# A minibinder against alkaline shock protein 23

The binder covers an exposed strand, an adjoining helical face and nearby loops of alkaline shock protein 23 from Bacillota. It is a 90-residue minibinder whose third strand pairs with the target's strand while its second helix lies alongside.

Target sequence: MADNREYVTHPEELGTINISEDVVAAIAAGAAVEVEGVSGLVYGTNTNVHEMLSKKNISKGIKIDIGEDSVAIDVFIMVRFGCPIAEIARSVQDAVSAAVENMTELKVSCVNVHVGGVSFDKAE

Starting binder: PPNFDIKAFALSEFKTDDPNITLIPEVLKETPNFVILVLTLEVKDEDDDDPDNITTYPTEIDHNGPAYEIVPQIRRVLRIFRYGRWLERR

This is the structural model for those sequences.
């Protein structure tokens, strides 16, 4: 494989399975956005500006740090106004960790949730 | 086993109803006791006709053994691909 992607190696009895960070990030992103109160994932290239990601590039709101036999995951979210941020962050941690571990059998050492801001919806 | 077609096996094991999802198997190396197989999931956004709008999700199997013994590793990777939450959208 001659690309610039990083891979997480999962040992097997008869070799290895090397899972790209793109696979891990996609699983994490999908899990995070399903949590009630999360309005989307964000990417910030400027210090004070966060842009909500579309479905096409939602994984850009995920950073994967590859350890020896584990992954550390950073998730950047926007939360809906009026929702309990601490509970949402905890729910995102649990959902992402469970999804990645169940799907890949990789060990997740931690999930760090970063709240980039609060989104407003018009009153219904 | 005189012949084991690794790519044909992977394709036969992967079933999806979504025309925007394609499995691309690629054998990078095959010797009597070692196989390198890349299984890539290609996902196309149905709402966009742009051919450059394809996202790829590669996973590589480095198998220490004859080709016919790679079956459990292929099935494990395909399980990962089937359970991905991004595949349930739409």
């Amino acid at each position: 494989m001659a690309d610039n992607r990083e891979y997480v190696t999962h040992p097997e009895e008869l070799g290895t399975i090397n899972i790209s960070e793109d696979v891990v990030a996609a699983i994490a992103a999908g899990a995070a956005v399903e949590v009630e109160g999360v309005s989307g994932l964000v990417y910030g290239t400027n210090t004070n500006v966060h842009e909500m990601l579309s479905k096409k590039n939602i994984s850009k709101g995920i950073k994967i740090d590859i350890g020896e036999d584990s992954v550390a995951i950073d998730v950047f979210i926007m939360v809906r106004f009026g929702c309990p941020i601490a509970e949402i962050a905890r729910s995102v941690q649990d959902a992402v960790s469970a999804a990645v571990e169940n799907m890949t059998e990789l060990k997740v050492s931690c999930v760090n949730v970063h709240v980039g801001g609060v989104s407003f919806d018009k009153a219904e | 086993p005189p012949n084991f077609d690794i790519k044909a096996f992977a394709l036969s094991e992967f079933k999806t109803d979504d025309p925007n999802i394609t499995l691309i198997p690629e054998v990078l190396k095959e010797t009597p006791n070692f196989v390198i197989l890349v299984l890539t999931l290609e996902v196309k956004d149905e709402d966009d006709d742009d051919p450059d709008n394809i996202t790829t999700y590669p996973t590589e199997i480095d198998h220490n053994g004859p080709a016919y013994e790679i079956v459990p590793q292929i099935r494990r990777v395909l399980r990962i691909f089937r359970y991905g939450r991004w595949l349930e959208r739409r």

All structures and binding outcomes here are computed predictions of the interface, untested by experiment. Substitutions always refer to the binder.

## The pairing strand and neighbouring helix

E60→M is predicted to impair binding severely. Binder E60 shares a backbone hydrogen bond with target N18, and the variant has no reliable placement. Methionine could make the same bond, so that contact does not explain the loss.

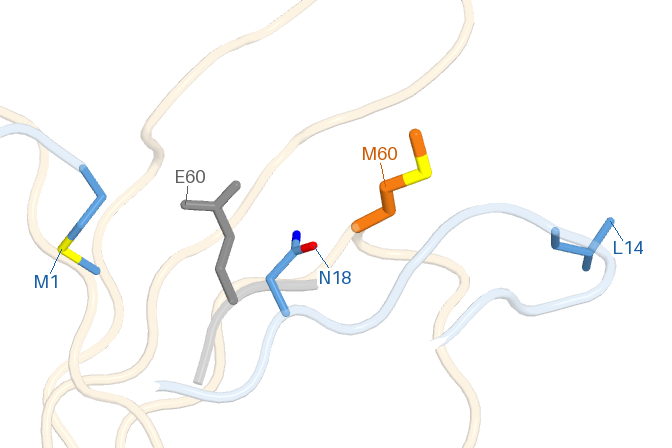
E60→M overlaid on the earlier pose, with the old side chain gray, the new one orange, and target M1, L14 and N18 blue. Each close-up shows one of several predicted models, with close polar atoms joined by dashes; a bond that most other predictions lack is treated as absent in the text.

Y57→N comes out far behind the start in the prediction. The tyrosine rests against target D22, V23 and A26, and with the smaller, polar asparagine the binding mode becomes uncertain. The starting interface may depend on that coverage.

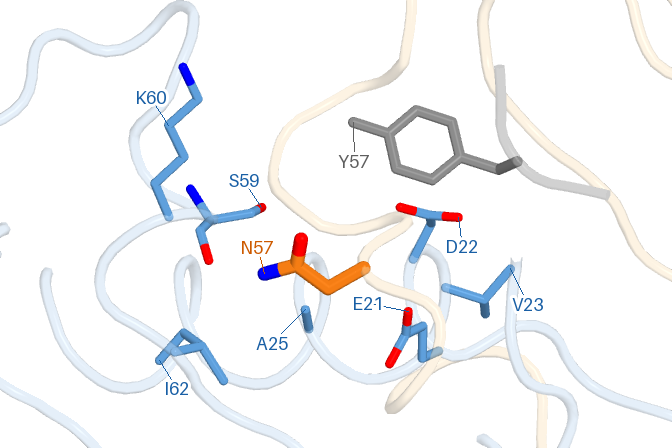
Y57→N on the earlier pose, near target D22 and V23.

For Y57→R with E60→W, the predicted effect is strongly negative. Both positions change again, putting a charge where tyrosine covers target V23 and a bulky ring near target N18. No dependable complex emerges.

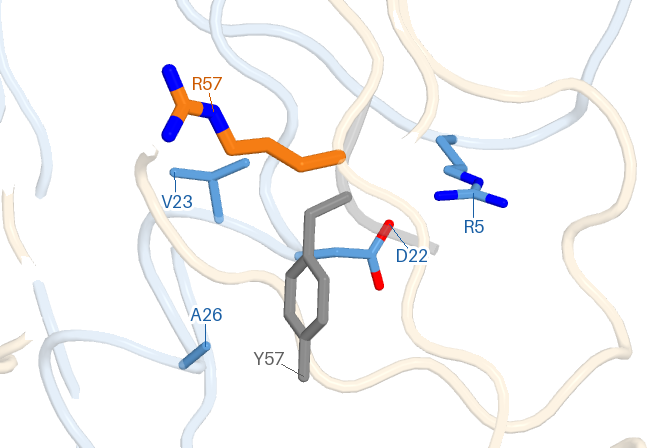
Y57→R on the earlier pose, near target D22, V23 and A26.

Together, V38→S, E60→L, I80→L and R85→H are expected to reduce affinity sharply. Binder I80 originally meets target T104 and binder R85 meets target G30, while V38 has no steady partner. The variant cannot be placed reliably, and no single cause stands out.

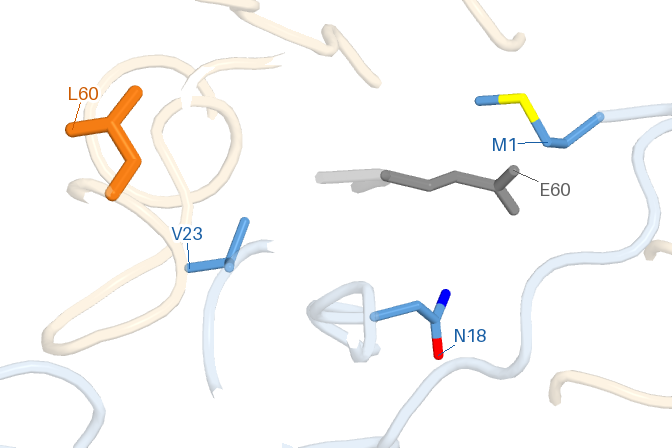
E60→L on the earlier pose, near target M1 and N18.

The combination of D62→P, R76→P, V77→L and R85→A is predicted to diminish binding greatly, leaving its orientation unresolved. Proline lacks a backbone NH, so it could disrupt both the pairing of binder D62 with target T16 and the helix that presents binder R76 and V77 to target I17.

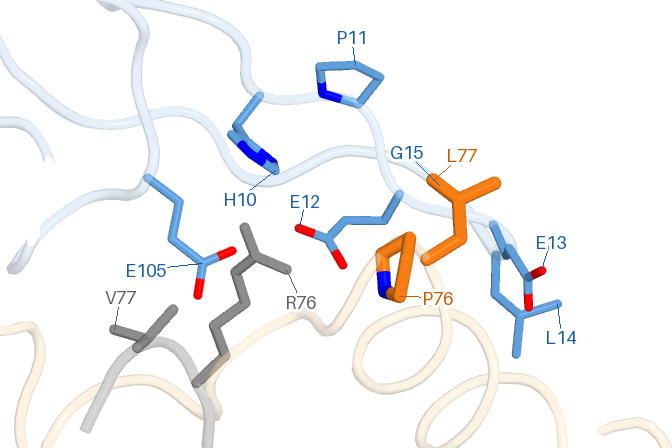
R76→P and V77→L on the earlier pose, near target H10, E12 and E105.

R76→K is predicted to improve binding. Lysine keeps the salt bridge to target E12 and the contact with I17, while giving up arginine's links to target H10 and E105. Its slimmer cationic side chain may fit this acidic site more easily, though the contacts alone do not explain the gain. This becomes the best design so far.

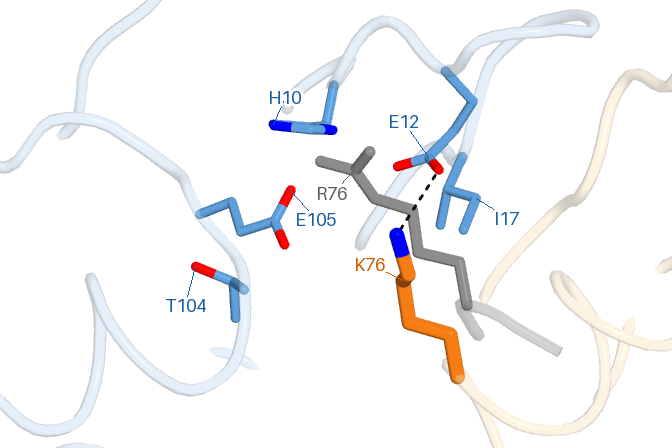
R76→K beside target H10, E12, I17 and E105.

Added to the K76 design, P58→M, T59→H, Q73→Y and R85→E come out far behind in the prediction, with no trustworthy placement. Binder P58 had nestled among target R5, Y7 and S20, with binder T59 against target I19. Binder R85 forms a salt bridge with target E34 in this background, so charge reversal may contribute.

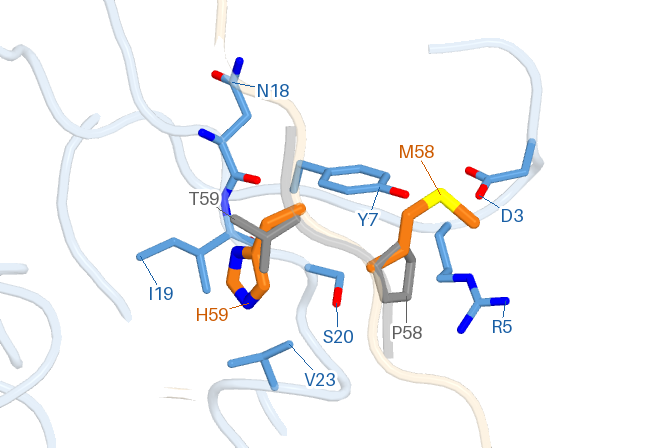
P58→M and T59→H on the earlier pose, near target Y7, I19 and S20.

D45→Y with R85→Q is expected to reduce affinity greatly. The pair removes an acid next to target K56 and the positive partner of target E34. Lost charge complementarity is plausible, but the modelled complex is too uncertain to confirm it.

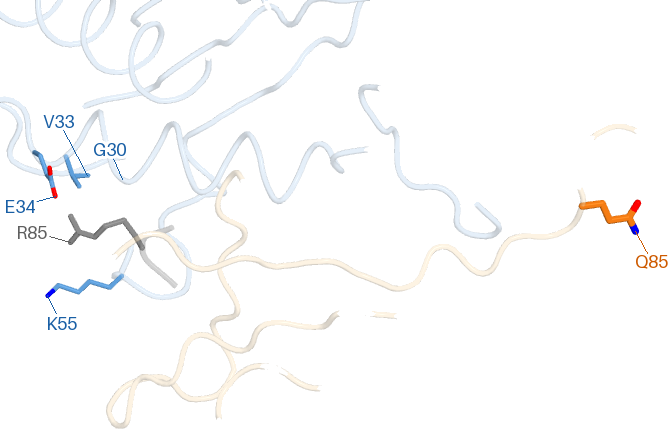
R85→Q on the earlier pose, near target G30 and E34.

The predicted effect of T59→Y, I61→M, D62→S and E69→H is strongly negative. Binder T59 contacts target I19 and binder D62 bonds to target T16 and N18, whereas I61 and E69 only graze the surface. Tyrosine might crowd the paired strands, although no reliable structure shows this.

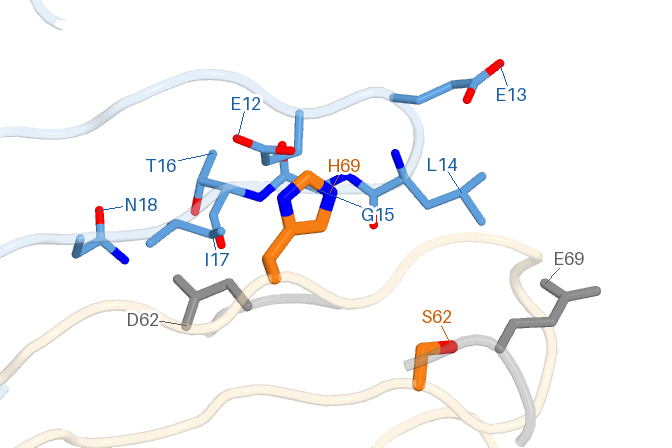
D62→S and E69→H on the earlier pose, near target L14, T16 and N18.

T59→I with D62→V is expected to enhance affinity. Isoleucine reaches target V23 as well as I19, plausibly because a nonpolar side chain suits this patch better than threonine. Valine keeps the backbone bond to target T16 but loses the hydrogen bond to target N18, which gains one from binder E60. Both substitutions join K76 in the best design so far, with their separate contributions unknown.

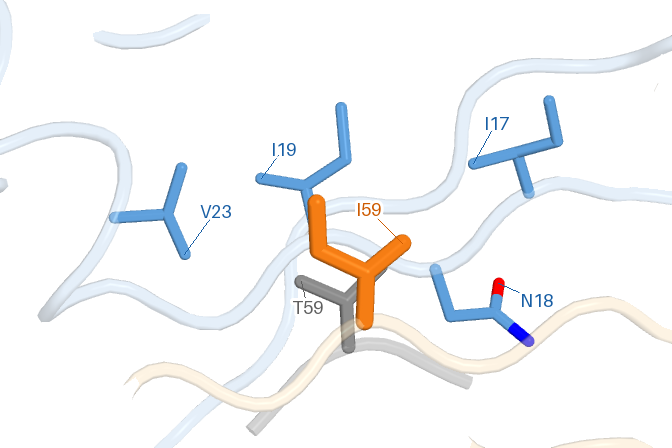
T59→I beside target I19 and V23.

## The target's helical face

A variant carrying Y57→I, K76→I, R79→L and Y83→F is predicted to impair binding heavily. It alters the rings that meet target V23 and M103 and removes the lysine now bridging target E12 and E105. Leaving those acids unpaired may be one reason that it finds no convincing placement.

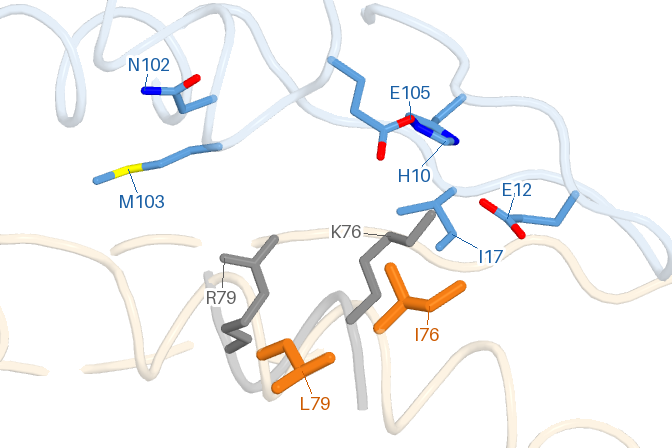
K76→I and R79→L near target E12, M103 and E105.

T56→E with Y57→W comes out far behind in the prediction. Glutamate trades threonine's hydrogen bonds to target R5 for a salt bridge. Tryptophan retains target V23 and A26 but loses D22, and binder W86 loses target I27. The new charge pair apparently cannot offset the altered fit, though either substitution could be responsible.

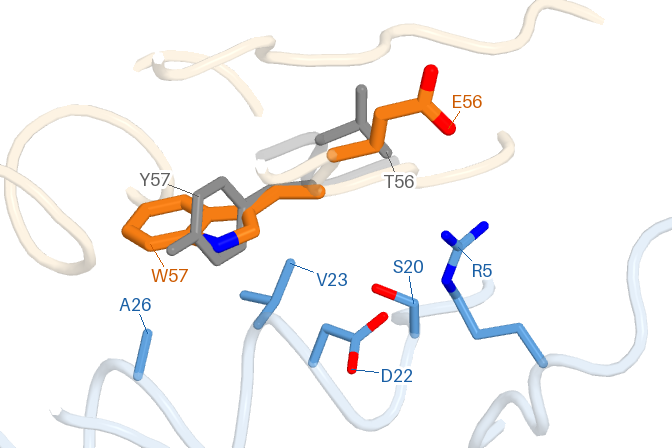
Y57→W and T56→E beside target R5, D22, V23 and A26.

Y57→N with R85→A leaves predicted binding about the same, and neither is kept. Asparagine only brushes the target, and alanine gives up the salt bridge to target E34. Binder W86 loses target I27, but binder Y83 gains target I27 and A99, and binder R79 gains target M103. Those shifts, or the substitutions already carried, may cushion a change at position 57 that the starting design does not tolerate.

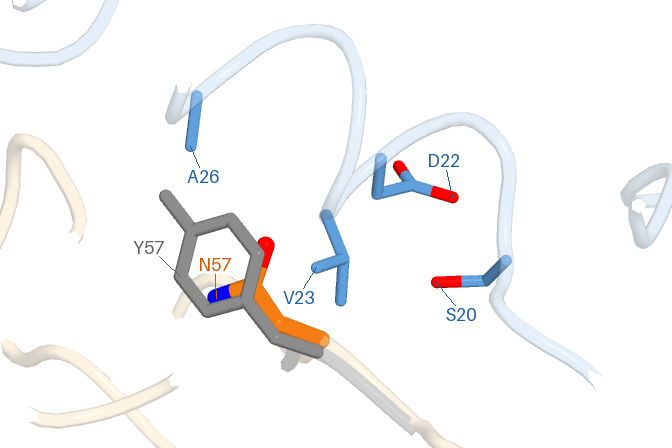
Y57→N beside target S20, D22, V23 and A26.

I59→F alone is predicted to diminish binding drastically. Isoleucine fits against target I19 and V23, whereas phenylalanine yields no settled complex. Both are hydrophobic, so size and shape probably matter here.

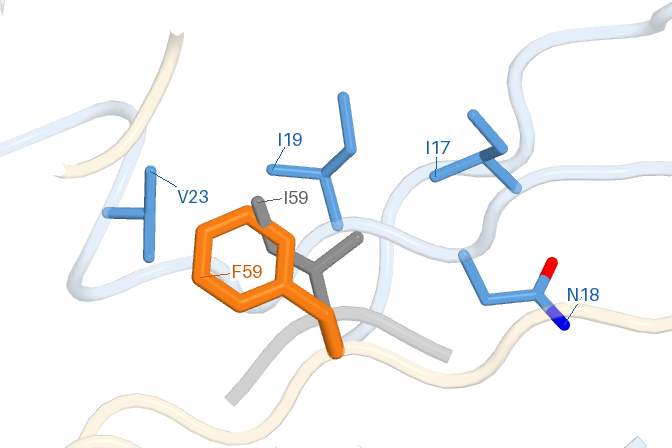
I59→F beside target I17, I19 and V23.

## The loops and edges of the interface

For D47→Y, N53→E, W86→Y and R89→W, the predicted effect is strongly negative. The two loop positions have little contact to lose, but binder W86 lies against target A26 and I27, and binder R89 against target K55. Without a dependable model of the variant, the cause stays open.

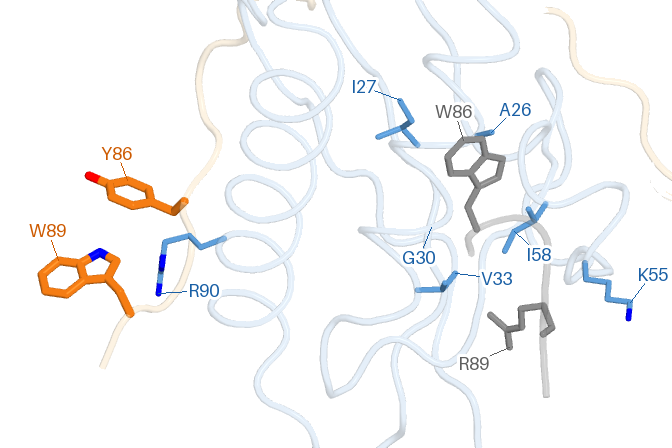
W86→Y and R89→W on the earlier pose, near target A26, I27 and K55.

D48→N, T55→Y, H63→W and N64→L make no appreciable difference to the prediction. Position 48 loses its salt bridge to target K56, which the new tyrosine engages instead. Tryptophan maintains the contact with target L14, while leucine keeps the backbone bond there and adds target G15. Binder Q73 moves from target I17 to E12, and binder K76 loses target E105. Gains and losses seem to cancel, and the variant is set aside.

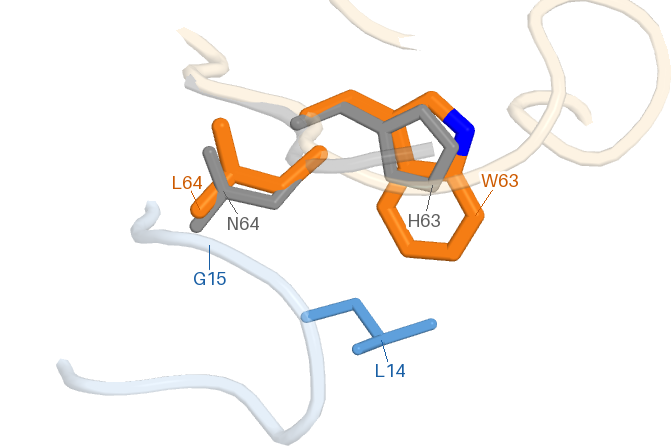
N64→L and H63→W beside target L14 and G15.

## The strand and helix across the central patch

P58→T with V77→L is expected to reduce affinity substantially. Threonine preserves the backbone pairing with target S20, but gives up proline's close packing against target R5 and S20 while hydrogen-bonding to R5. Leucine still meets target I17, yet neighbouring binder K76 loses both target E12 and I17. A looser strand or a displaced lysine could account for the result.

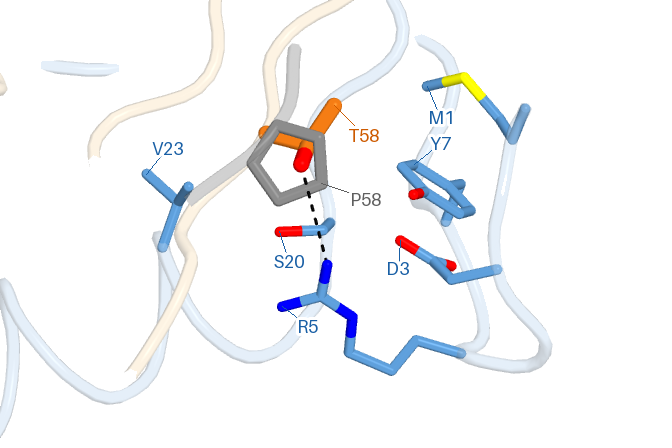
P58→T beside target R5, Y7 and S20.

Together, D48→W, R79→H, G84→I and W86→Y are predicted to boost binding. Isoleucine reaches target V23 where glycine had no steady contact, and histidine settles against target M103. Tyrosine at 86 leaves target A26 and I27, while binder Y83 takes up I27 and binder L87 and R90 engage target G30. Position 48 loses its salt bridge to target K56. Closer packing along the helix is a likely explanation, though no substitution is isolated. All four enter the best design so far.

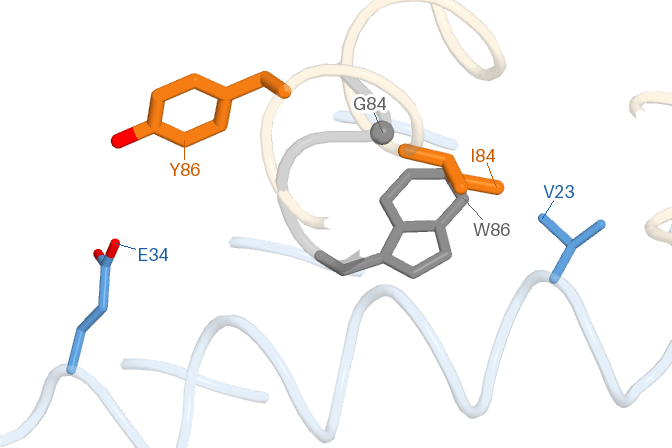
W86→Y and G84→I near target V23 and E34, with the old binder overlaid on the new pose.

W48→D with Y57→N comes out about level in the prediction and is not carried forward. Neither residue at 48 holds a steady contact. Asparagine only skims the patch around target V23, and binder K76 loses its bridge to target E105. Binder I59 and I84 may cover V23 well enough to make the tyrosine dispensable.

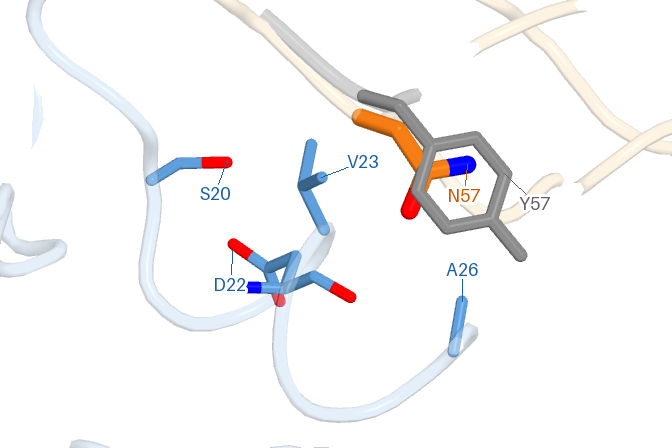
Y57→N near target D22, V23 and A26.

## The whole interface

The best design overall carries D48→W, T59→I, D62→V, R76→K, R79→H, G84→I and W86→Y. It comes out far ahead of the start in the prediction, with a confidently modelled interface.

Final binder: PPNFDIKAFALSEFKTDDPNITLIPEVLKETPNFVILVLTLEVKDEDWDDPDNITTYPIEIVHNGPAYEIVPQIRKVLHIFRYIRYLERR

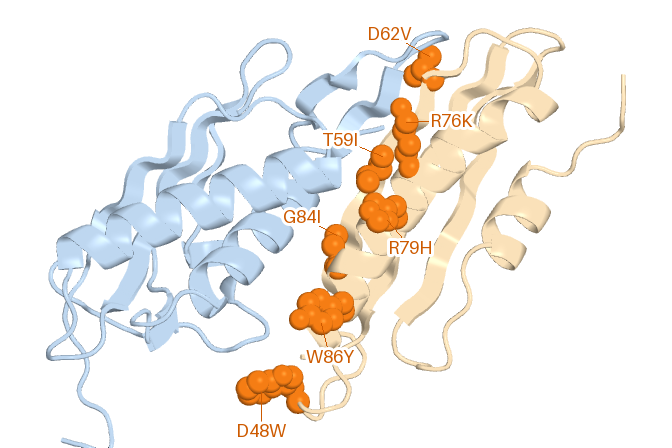
The final complex, with the target pale blue, the binder pale orange and side chains that differ from the start as orange spheres.

The predictions favor a binder strand that pairs through positions 58, 60, 62 and 64 with the backbone of target S20, N18, T16 and L14. Glutamate is preferred at 60 and a medium-sized aliphatic residue at 59, facing target I19 and V23. Proline at 58 and valine at 62 fit this arrangement, although neither is tested alone.

On the binder helix, the predictions favor lysine at 76, beside target E12, E105 and I17. As a group, binder H79, I80, Y83 and I84 supply rings and branched side chains that cover target M103, T104, I27 and V23. Binder Y57 matters in the starting design but can give way to asparagine in later ones.

Changes to avoid include an aromatic ring at 59 and a hydrophobic replacement for E60. Combined variants also argue, less directly, against new prolines in the paired strand or helix and against removing the positive charge at 76.